A nanobody against an excisionase-family DNA-binding protein from Paenibacillaceae

Target sequence: MSLSEKNLLTVKEARSELFDNAISEYKLYEMLRQGELPAVKVGAKYLLRRSSIIEWMAAQEQSALAGK

Starting nanobody: QVQLQESGGGLVQAGGSLRLSCAASERISSFFAMGWFRQGPGKEREFAAAIILGGGFTYYADSVKGRFTISRDNDKNTVYLQMNSLKPDDTAVYYCAALRITGVSTAENPNDYNYWGQGTQVTVSS

The predicted pose of the binder on its target:
């Protein structure tokens, strides 16, 4: 149920729940260091908001379909 | 236009408490984070506390941890900073800030916040 799902995710949780483990943790951290994903860094920790990543994924699909 | 208005500052004796409020002109849930920063006399603006609004995660600078508590009231579009056990070193202008994410932001970095209040003076006398 969507109401029981965590909205704030760690990198490991986001990899599992939103990326289906299709990319490595290393690649996901690389994307975060490069600023490619919406996240907030708090101390040494990255926090990703589920809804923001879902919106980001949709935006990537639209950009790819439109070309450039 | 997003506006943030701080209130609750003032003069207090060391050991005392104050509660700061930051009222936002729109729903605070639209922000990724809100934070409190402070600037003491002759010092750079520094991080005090942040709340990540999607899940209520809170984070504090070491200098205030255990004494300050950040919280929110979504119905009032307001974030609070409860300051206990105040020390003269806590004397500063306290600023509320809000972060609307477009990439990776650092909650402790004032340069990553999009919107700022005017500040409220807190003076702690010995």
């Amino acid at each position: 149920m969507s109401l029981s799902e965590k909205n704030l995710l760690t990198v490991k949780e986001a990899r599992s729940e939103l990326f289906d483990n299709a990319i490595s943790e290393y690649k996901l951290y690389e994307m975060l260091r490069q600023g490619e994903l919406p996240a907030v860094k708090v101390g040494a920790k990255y926090l990703l908001r589920r809804s923001s990543i879902i919106e980001w994924m949709a935006a990537q699909e639209q950009s790819a379909l439109a070309g450039k | 236009q997003v506006q943030l208005q701080e209130s609750g500052g003032g003069l207090v004796q060391a050991g005392g408490s104050l509660r700061l409020s930051c009222a936002a002109s729109e729903r605070i849930s639209s922000f990724f984070a809100m934070g409190w920063f402070r600037q003491g006399p002759g010092k750079e603006r520094e991080f005090a506390a942040a709340i990540i609004l999607g899940g209520g995660f809170t984070y504090y600078a070491d200098s205030v941890k255990g004494r300050f508590t950040i919280s929110r009231d979504n119905d009032k579009n307001t974030v609070y900073l409860q300051m206990n056990s105040l020390k003269p070193d806590d004397t500063a202008v306290y600023y509320c800030a809000a972060l609307r994410i477009t990439g990776v932001s650092t909650a402790e970095n004032p340069n990553d916040y999009n919107y700022w209040g005017q500040g409220t003076q807190v003076t702690v006398s010995s």

The site comprises target strand residues Ala39 to Val42 and Lys45 to Leu47, with neighbours including Asn7, Leu8, Pro38, Gly43 and Arg49. The nanobody's CDR1 starts near Arg49, CDR2 covers Leu8 and Val42, and CDR3 pairs its backbone with the strand. Numbering is sequential along each chain, not by an antibody scheme, and every mutation is in the nanobody. All structures and outcomes are computed predictions, with nothing measured in a lab.

1. Statement: glutamate in place of Phe31, with arginine in place of Gly54, would impair predicted recognition of the target. True? Result: True, it is impaired. The original residues hydrogen-bond through their backbones to target Arg49 and Asn7, respectively. The variant has no reliable pose, and either new charge could be responsible.

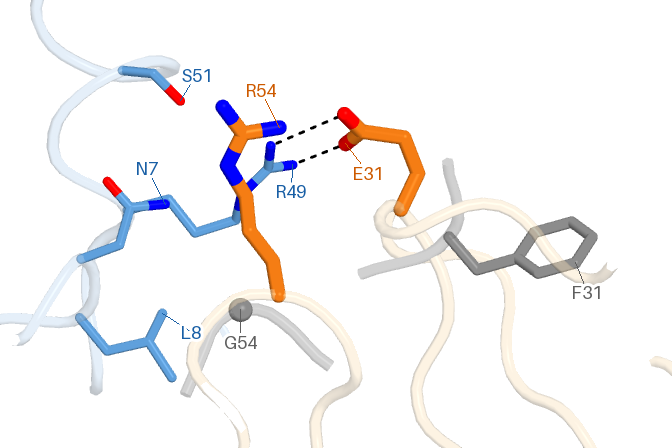
Glu31 and Arg54 near target Asn7, Leu8 and Arg49, with old side chains gray, new ones orange and target residues blue. The close-ups each come from a single predicted structure, whose polar contacts are dashed; the text follows the consensus of the predictions, so the two can differ.

2. Is leucine in place of Phe31 a neutral change for predicted binding? Result: Yes, neutral. The backbone bond to target Arg49 survives, suggesting that the ring is dispensable. The starting design remains the current lead.

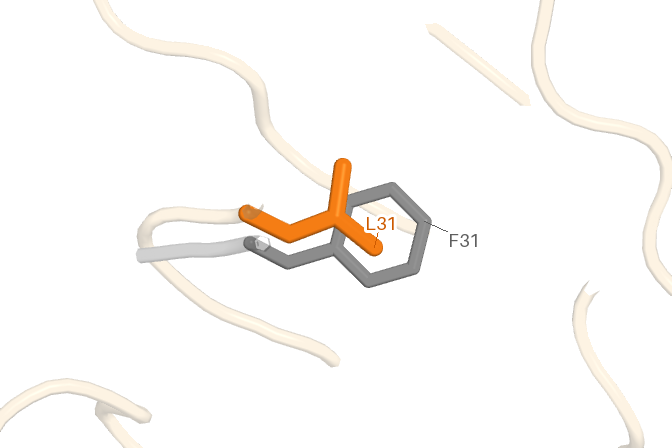
Leucine in place of Phe31, with no target residue near enough to draw.

3. With histidine in place of Gly55, isoleucine in place of Thr106 and valine in place of Glu108, is the nanobody predicted to bind less or more avidly? Result: Less avidly. Gly55 and Thr106 only graze the target, while Glu108 rests on target Val42 and bonds to the Gly43 backbone. Valine cannot make that side-chain bond, but the variant's placement is too uncertain to single out a cause.

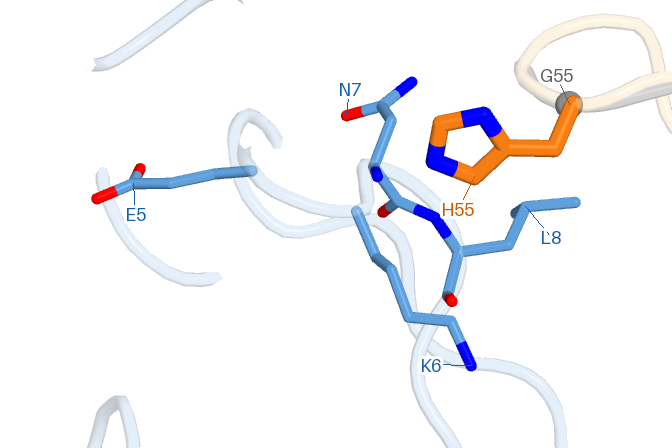
Histidine in place of Gly55, overlaid on the earlier design's pose near target Asn7 and Leu8.

4. Does leucine in place of Gly55, with asparagine in place of Thr106 and arginine in place of Glu108, sacrifice predicted binding strength? Result: Yes, it does. Again no dependable pose emerges. Bulk beside target Leu8 or the reversed charge at 108 might interfere, but no mutation is isolated.

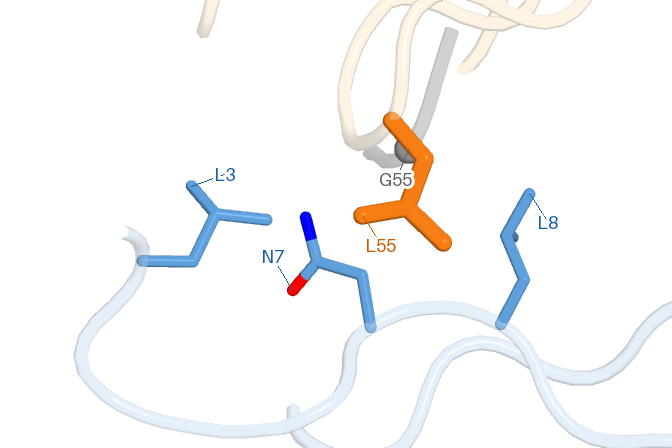
Leucine in place of Gly55 near target Leu3, Asn7 and Leu8.

5. Would valine in place of Tyr59 leave predicted binding any different? Result: Yes, weaker. Tyr59 lies against target Val42 and Gly43, and the variant cannot be placed with confidence. Valine is hydrophobic but probably too short to replace the broad ring.

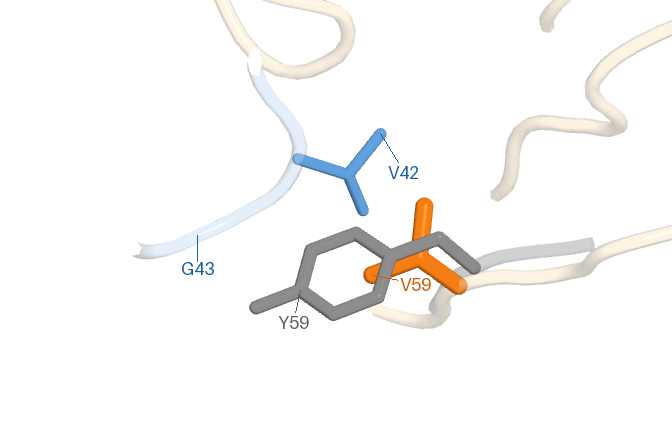
Valine in place of Tyr59 near target Val42 and Gly43.

6. Statement: leucine in place of Phe57, with phenylalanine in place of Tyr59, would impair predicted recognition. True? Result: True. Both original rings touch target Val42, and Phe57 also reaches Leu47. With no trustworthy pose, the loss could reflect the missing ring at 57, the missing hydroxyl at 59, or both.

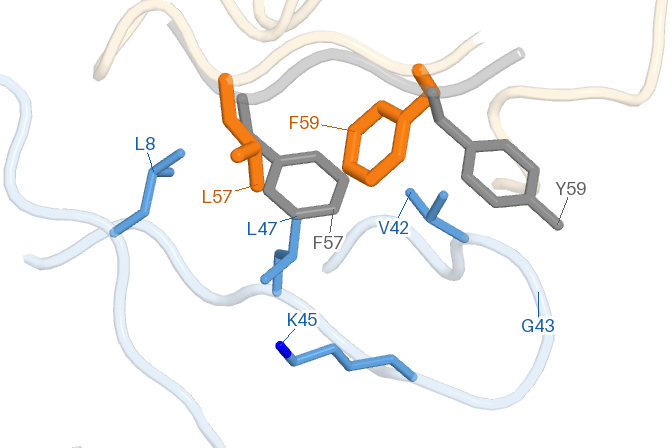
Leu57 and Phe59 near target Val42, Gly43 and Leu47.

7. Is alanine in place of Ser105, with aspartate in place of Glu108, neutral for predicted binding? Result: Yes, neutral. Ala105 keeps the backbone bonds to target Ala39 and Lys41, which need no serine hydroxyl. The shorter Asp108 loses steady contact with target Val42 and Gly43, so those contacts appear expendable. Neither mutation is kept.

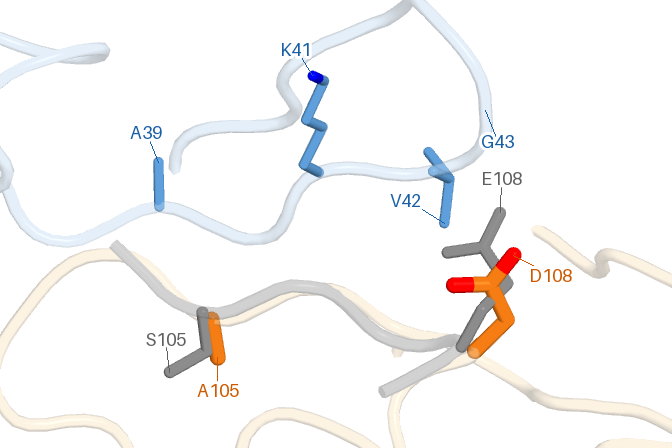
Ala105 and Asp108 near target Ala39, Lys41, Val42 and Gly43.

8. With tyrosine in place of Phe32 and aspartate in place of Gly56, is predicted binding less or more avid? Result: More avid. Tyr32 still packs against target Val40 and Arg49, adds Ala39, and hydrogen-bonds to the Arg49 backbone. Nanobody Leu53 also gains a backbone bond to Arg49. Asp56, like the glycine, only brushes target Leu8. The new hydroxyl is a plausible cause, though not isolated, and both mutations enter the current lead.

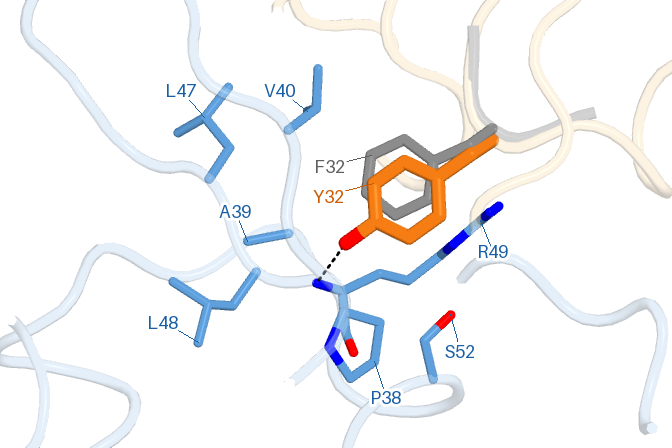
Tyrosine in place of Phe32 near target Ala39, Val40 and Arg49.

9. Does alanine in place of Gly54, with valine in place of Ala107, sacrifice predicted strength? Result: Yes, strength falls. Ala54 presses on target Asn7 and Arg49, which glycine only skims in the current lead. Val107 keeps its backbone bond to target Lys41 and adds packing on Val40 and Val42. However, nanobody Phe31 and Leu53 lose their bonds to Arg49, and Glu108 leaves Val42, which may outweigh the gains.

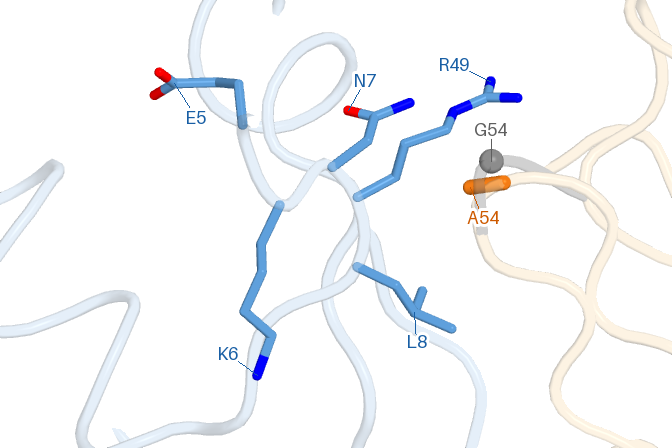
Alanine in place of Gly54 near target Asn7, Leu8 and Arg49.

10. Would lysine in place of Tyr59 alter predicted binding? Result: Yes, it is much weaker. The ring's contact with target Val42 gives way to an uncertain pose. A flexible, charged chain probably covers this nonpolar spot poorly; together with step 5, this suggests a need for a broad ring.

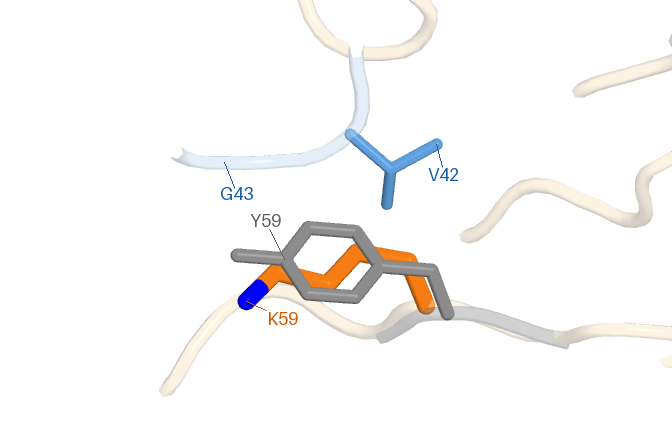
Lysine in place of Tyr59 near target Val42 and Gly43.

11. Statement: alanine in place of Gly54, with tyrosine in place of Phe57, would impair predicted recognition. True? Result: Not true; it stays about steady. Tyr57 preserves the ring contacts with target Val42 and Leu47. Ala54 packs against target Asn7, Leu8 and Arg49, but nanobody Leu53 again loses its Arg49 bond, perhaps offsetting that gain. The current lead is unchanged.

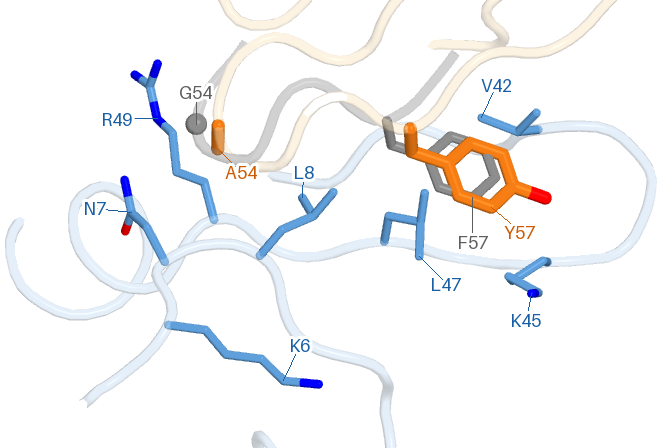
Ala54 and Tyr57 near target Asn7, Leu8, Val42, Leu47 and Arg49.

12. Is phenylalanine in place of Tyr32, with methionine in place of Leu53 and tyrosine in place of Gly103, neutral for predicted binding? Result: No, it is detrimental. Positions 32 and 53 both lose their bonds to target Arg49. Tyr103 lies on target Glu36 and Leu37, giving up glycine's backbone bond to Ala39. New packing elsewhere apparently fails to compensate, though the blame cannot be divided.

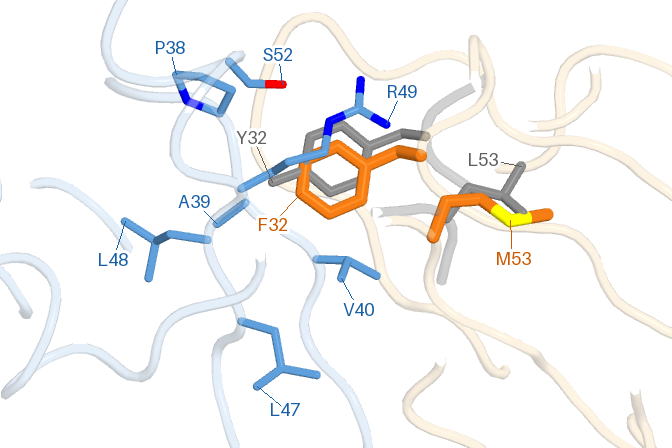
Phe32 and Met53 near target Ala39, Val40, Leu48 and Arg49.

13. With tyrosine in place of Phe57, valine in place of Ile101 and valine in place of Ala107, is predicted binding less or more avid? Result: More avid. Tyr57 holds target Val42 and Leu47, and Val107 adds nonpolar contact with Val40 and Val42 while still bonding to Lys41. The smaller Val101 keeps target Pro38 but releases Ala39, which nanobody Val104 now touches; Glu108 leaves Val42. Tyr57 and Val107 brought no gain when each was paired with Ala54, so context seems to matter. All three join the current lead.

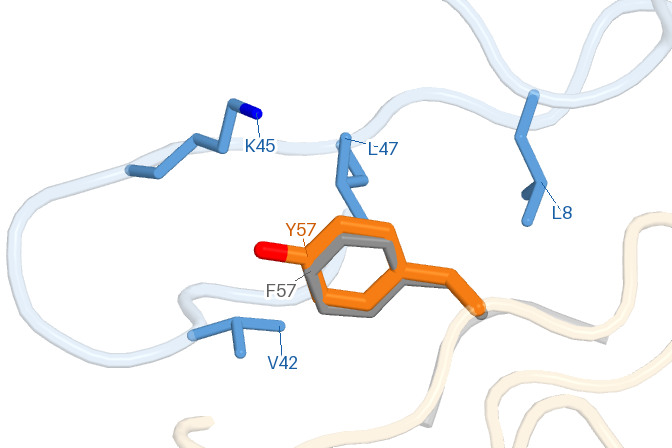
Tyrosine in place of Phe57 near target Leu8, Val42 and Leu47.

14. Does tryptophan in place of Leu53 sacrifice predicted strength? Result: Yes, severely. Tryptophan packs against target Asn7 and Arg49, but the backbone bonds from nanobody positions 31 and 53 to Arg49, and from Gly54 to Asn7, disappear. The large ring probably pushes these loops out of bonding position.

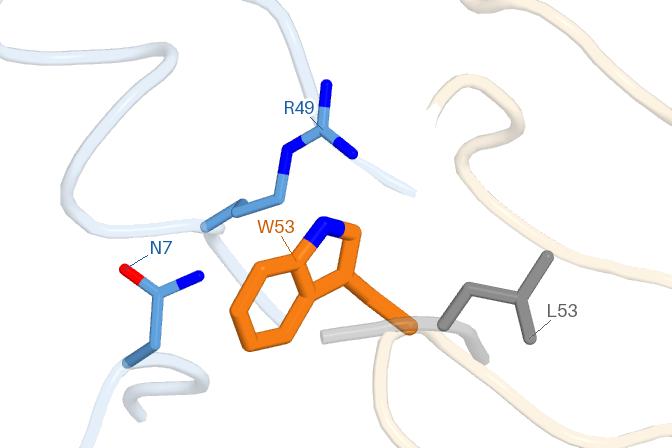
Tryptophan in place of Leu53 near target Asn7 and Arg49.

15. Would tyrosine in place of Val101, with arginine in place of Gly103, change predicted binding? Result: Yes, it is far weaker. Val101 sits against target Pro38, and Gly103 pairs with the Ala39 backbone. No credible pose remains; either larger side chain might keep CDR3 from the strand.

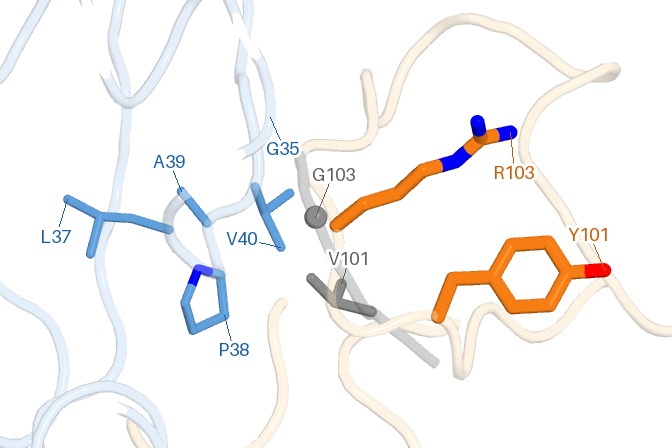
Tyr101 and Arg103 near target Leu37, Pro38 and Ala39.

16. Statement: methionine in place of Ile52, with serine in place of Gly55, would impair predicted recognition. True? Result: True, and greatly. Ile52 nestles among target Leu8, Val40 and Val42, whereas Gly55 hardly reaches Leu8. The variant has no convincing pose, and this pair alone cannot show which mutation is responsible.

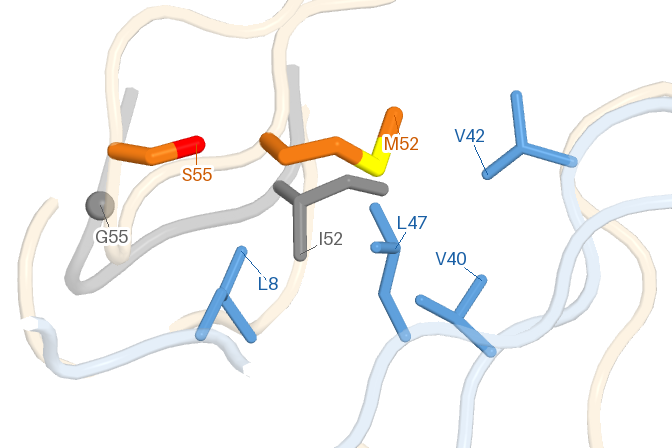
Met52 and Ser55 near target Leu8, Val40, Val42 and Leu47.

17. Is serine in place of Gly55, on its own, neutral for predicted binding? Result: No, it is beneficial, and it enters the current lead. Ser55 packs against target Leu8, as nanobody Tyr57 now does too, although Val104 loses touch with target Gly35. A small side chain seems to fill spare room. This also implicates Met52 in step 16: its longer, unbranched chain probably fits the nonpolar patch less well than isoleucine.

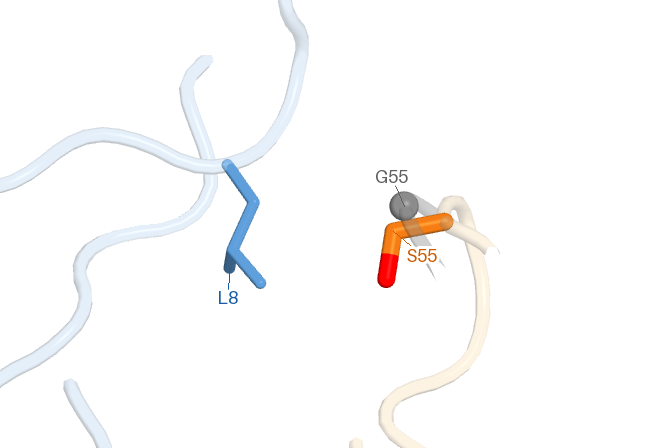
Serine in place of Gly55 beside target Leu8.

The design from step 17 is the best overall, carrying Tyr32, Ser55, Asp56, Tyr57, Val101 and Val107. It is predicted to bind far better than the starting nanobody, with moderate confidence in the modelled interface.

Final nanobody: QVQLQESGGGLVQAGGSLRLSCAASERISSFYAMGWFRQGPGKEREFAAAIILGSDYTYYADSVKGRFTISRDNDKNTVYLQMNSLKPDDTAVYYCAALRVTGVSTVENPNDYNYWGQGTQVTVSS

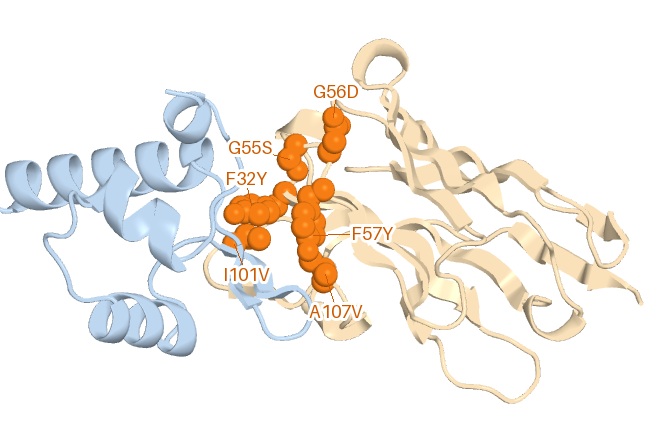
The final complex, with the target pale blue, the nanobody pale orange and side chains that differ from the start as orange spheres.

Against this target, the predictions favor backbone pairing supported by closely fitted nonpolar side chains. Nanobody Gly103, Ser105 and Val107 bond to target Ala39 and Lys41, while valines at 101, 104 and 107 cover the strand and its surroundings. The target patch of Leu8, Val40, Val42 and Leu47 suits branched Ile52, small Ser55, an aromatic ring at 57 and tyrosine at 59. Around target Asn7 and Arg49, the favored arrangement is the Tyr32 hydroxyl plus backbone bonds from Phe31, Leu53 and Gly54. Nanobody positions 31, 105 and 108 tolerate conservative changes.

The predictions argue against methionine at 52, tryptophan at 53, and valine or lysine at 59. Bulky residues at 54, 55, 101 and 103 are suspect too, though tested only in combinations. Above all, avoid extra packing that costs the hydrogen bonds to target Arg49 and the strand.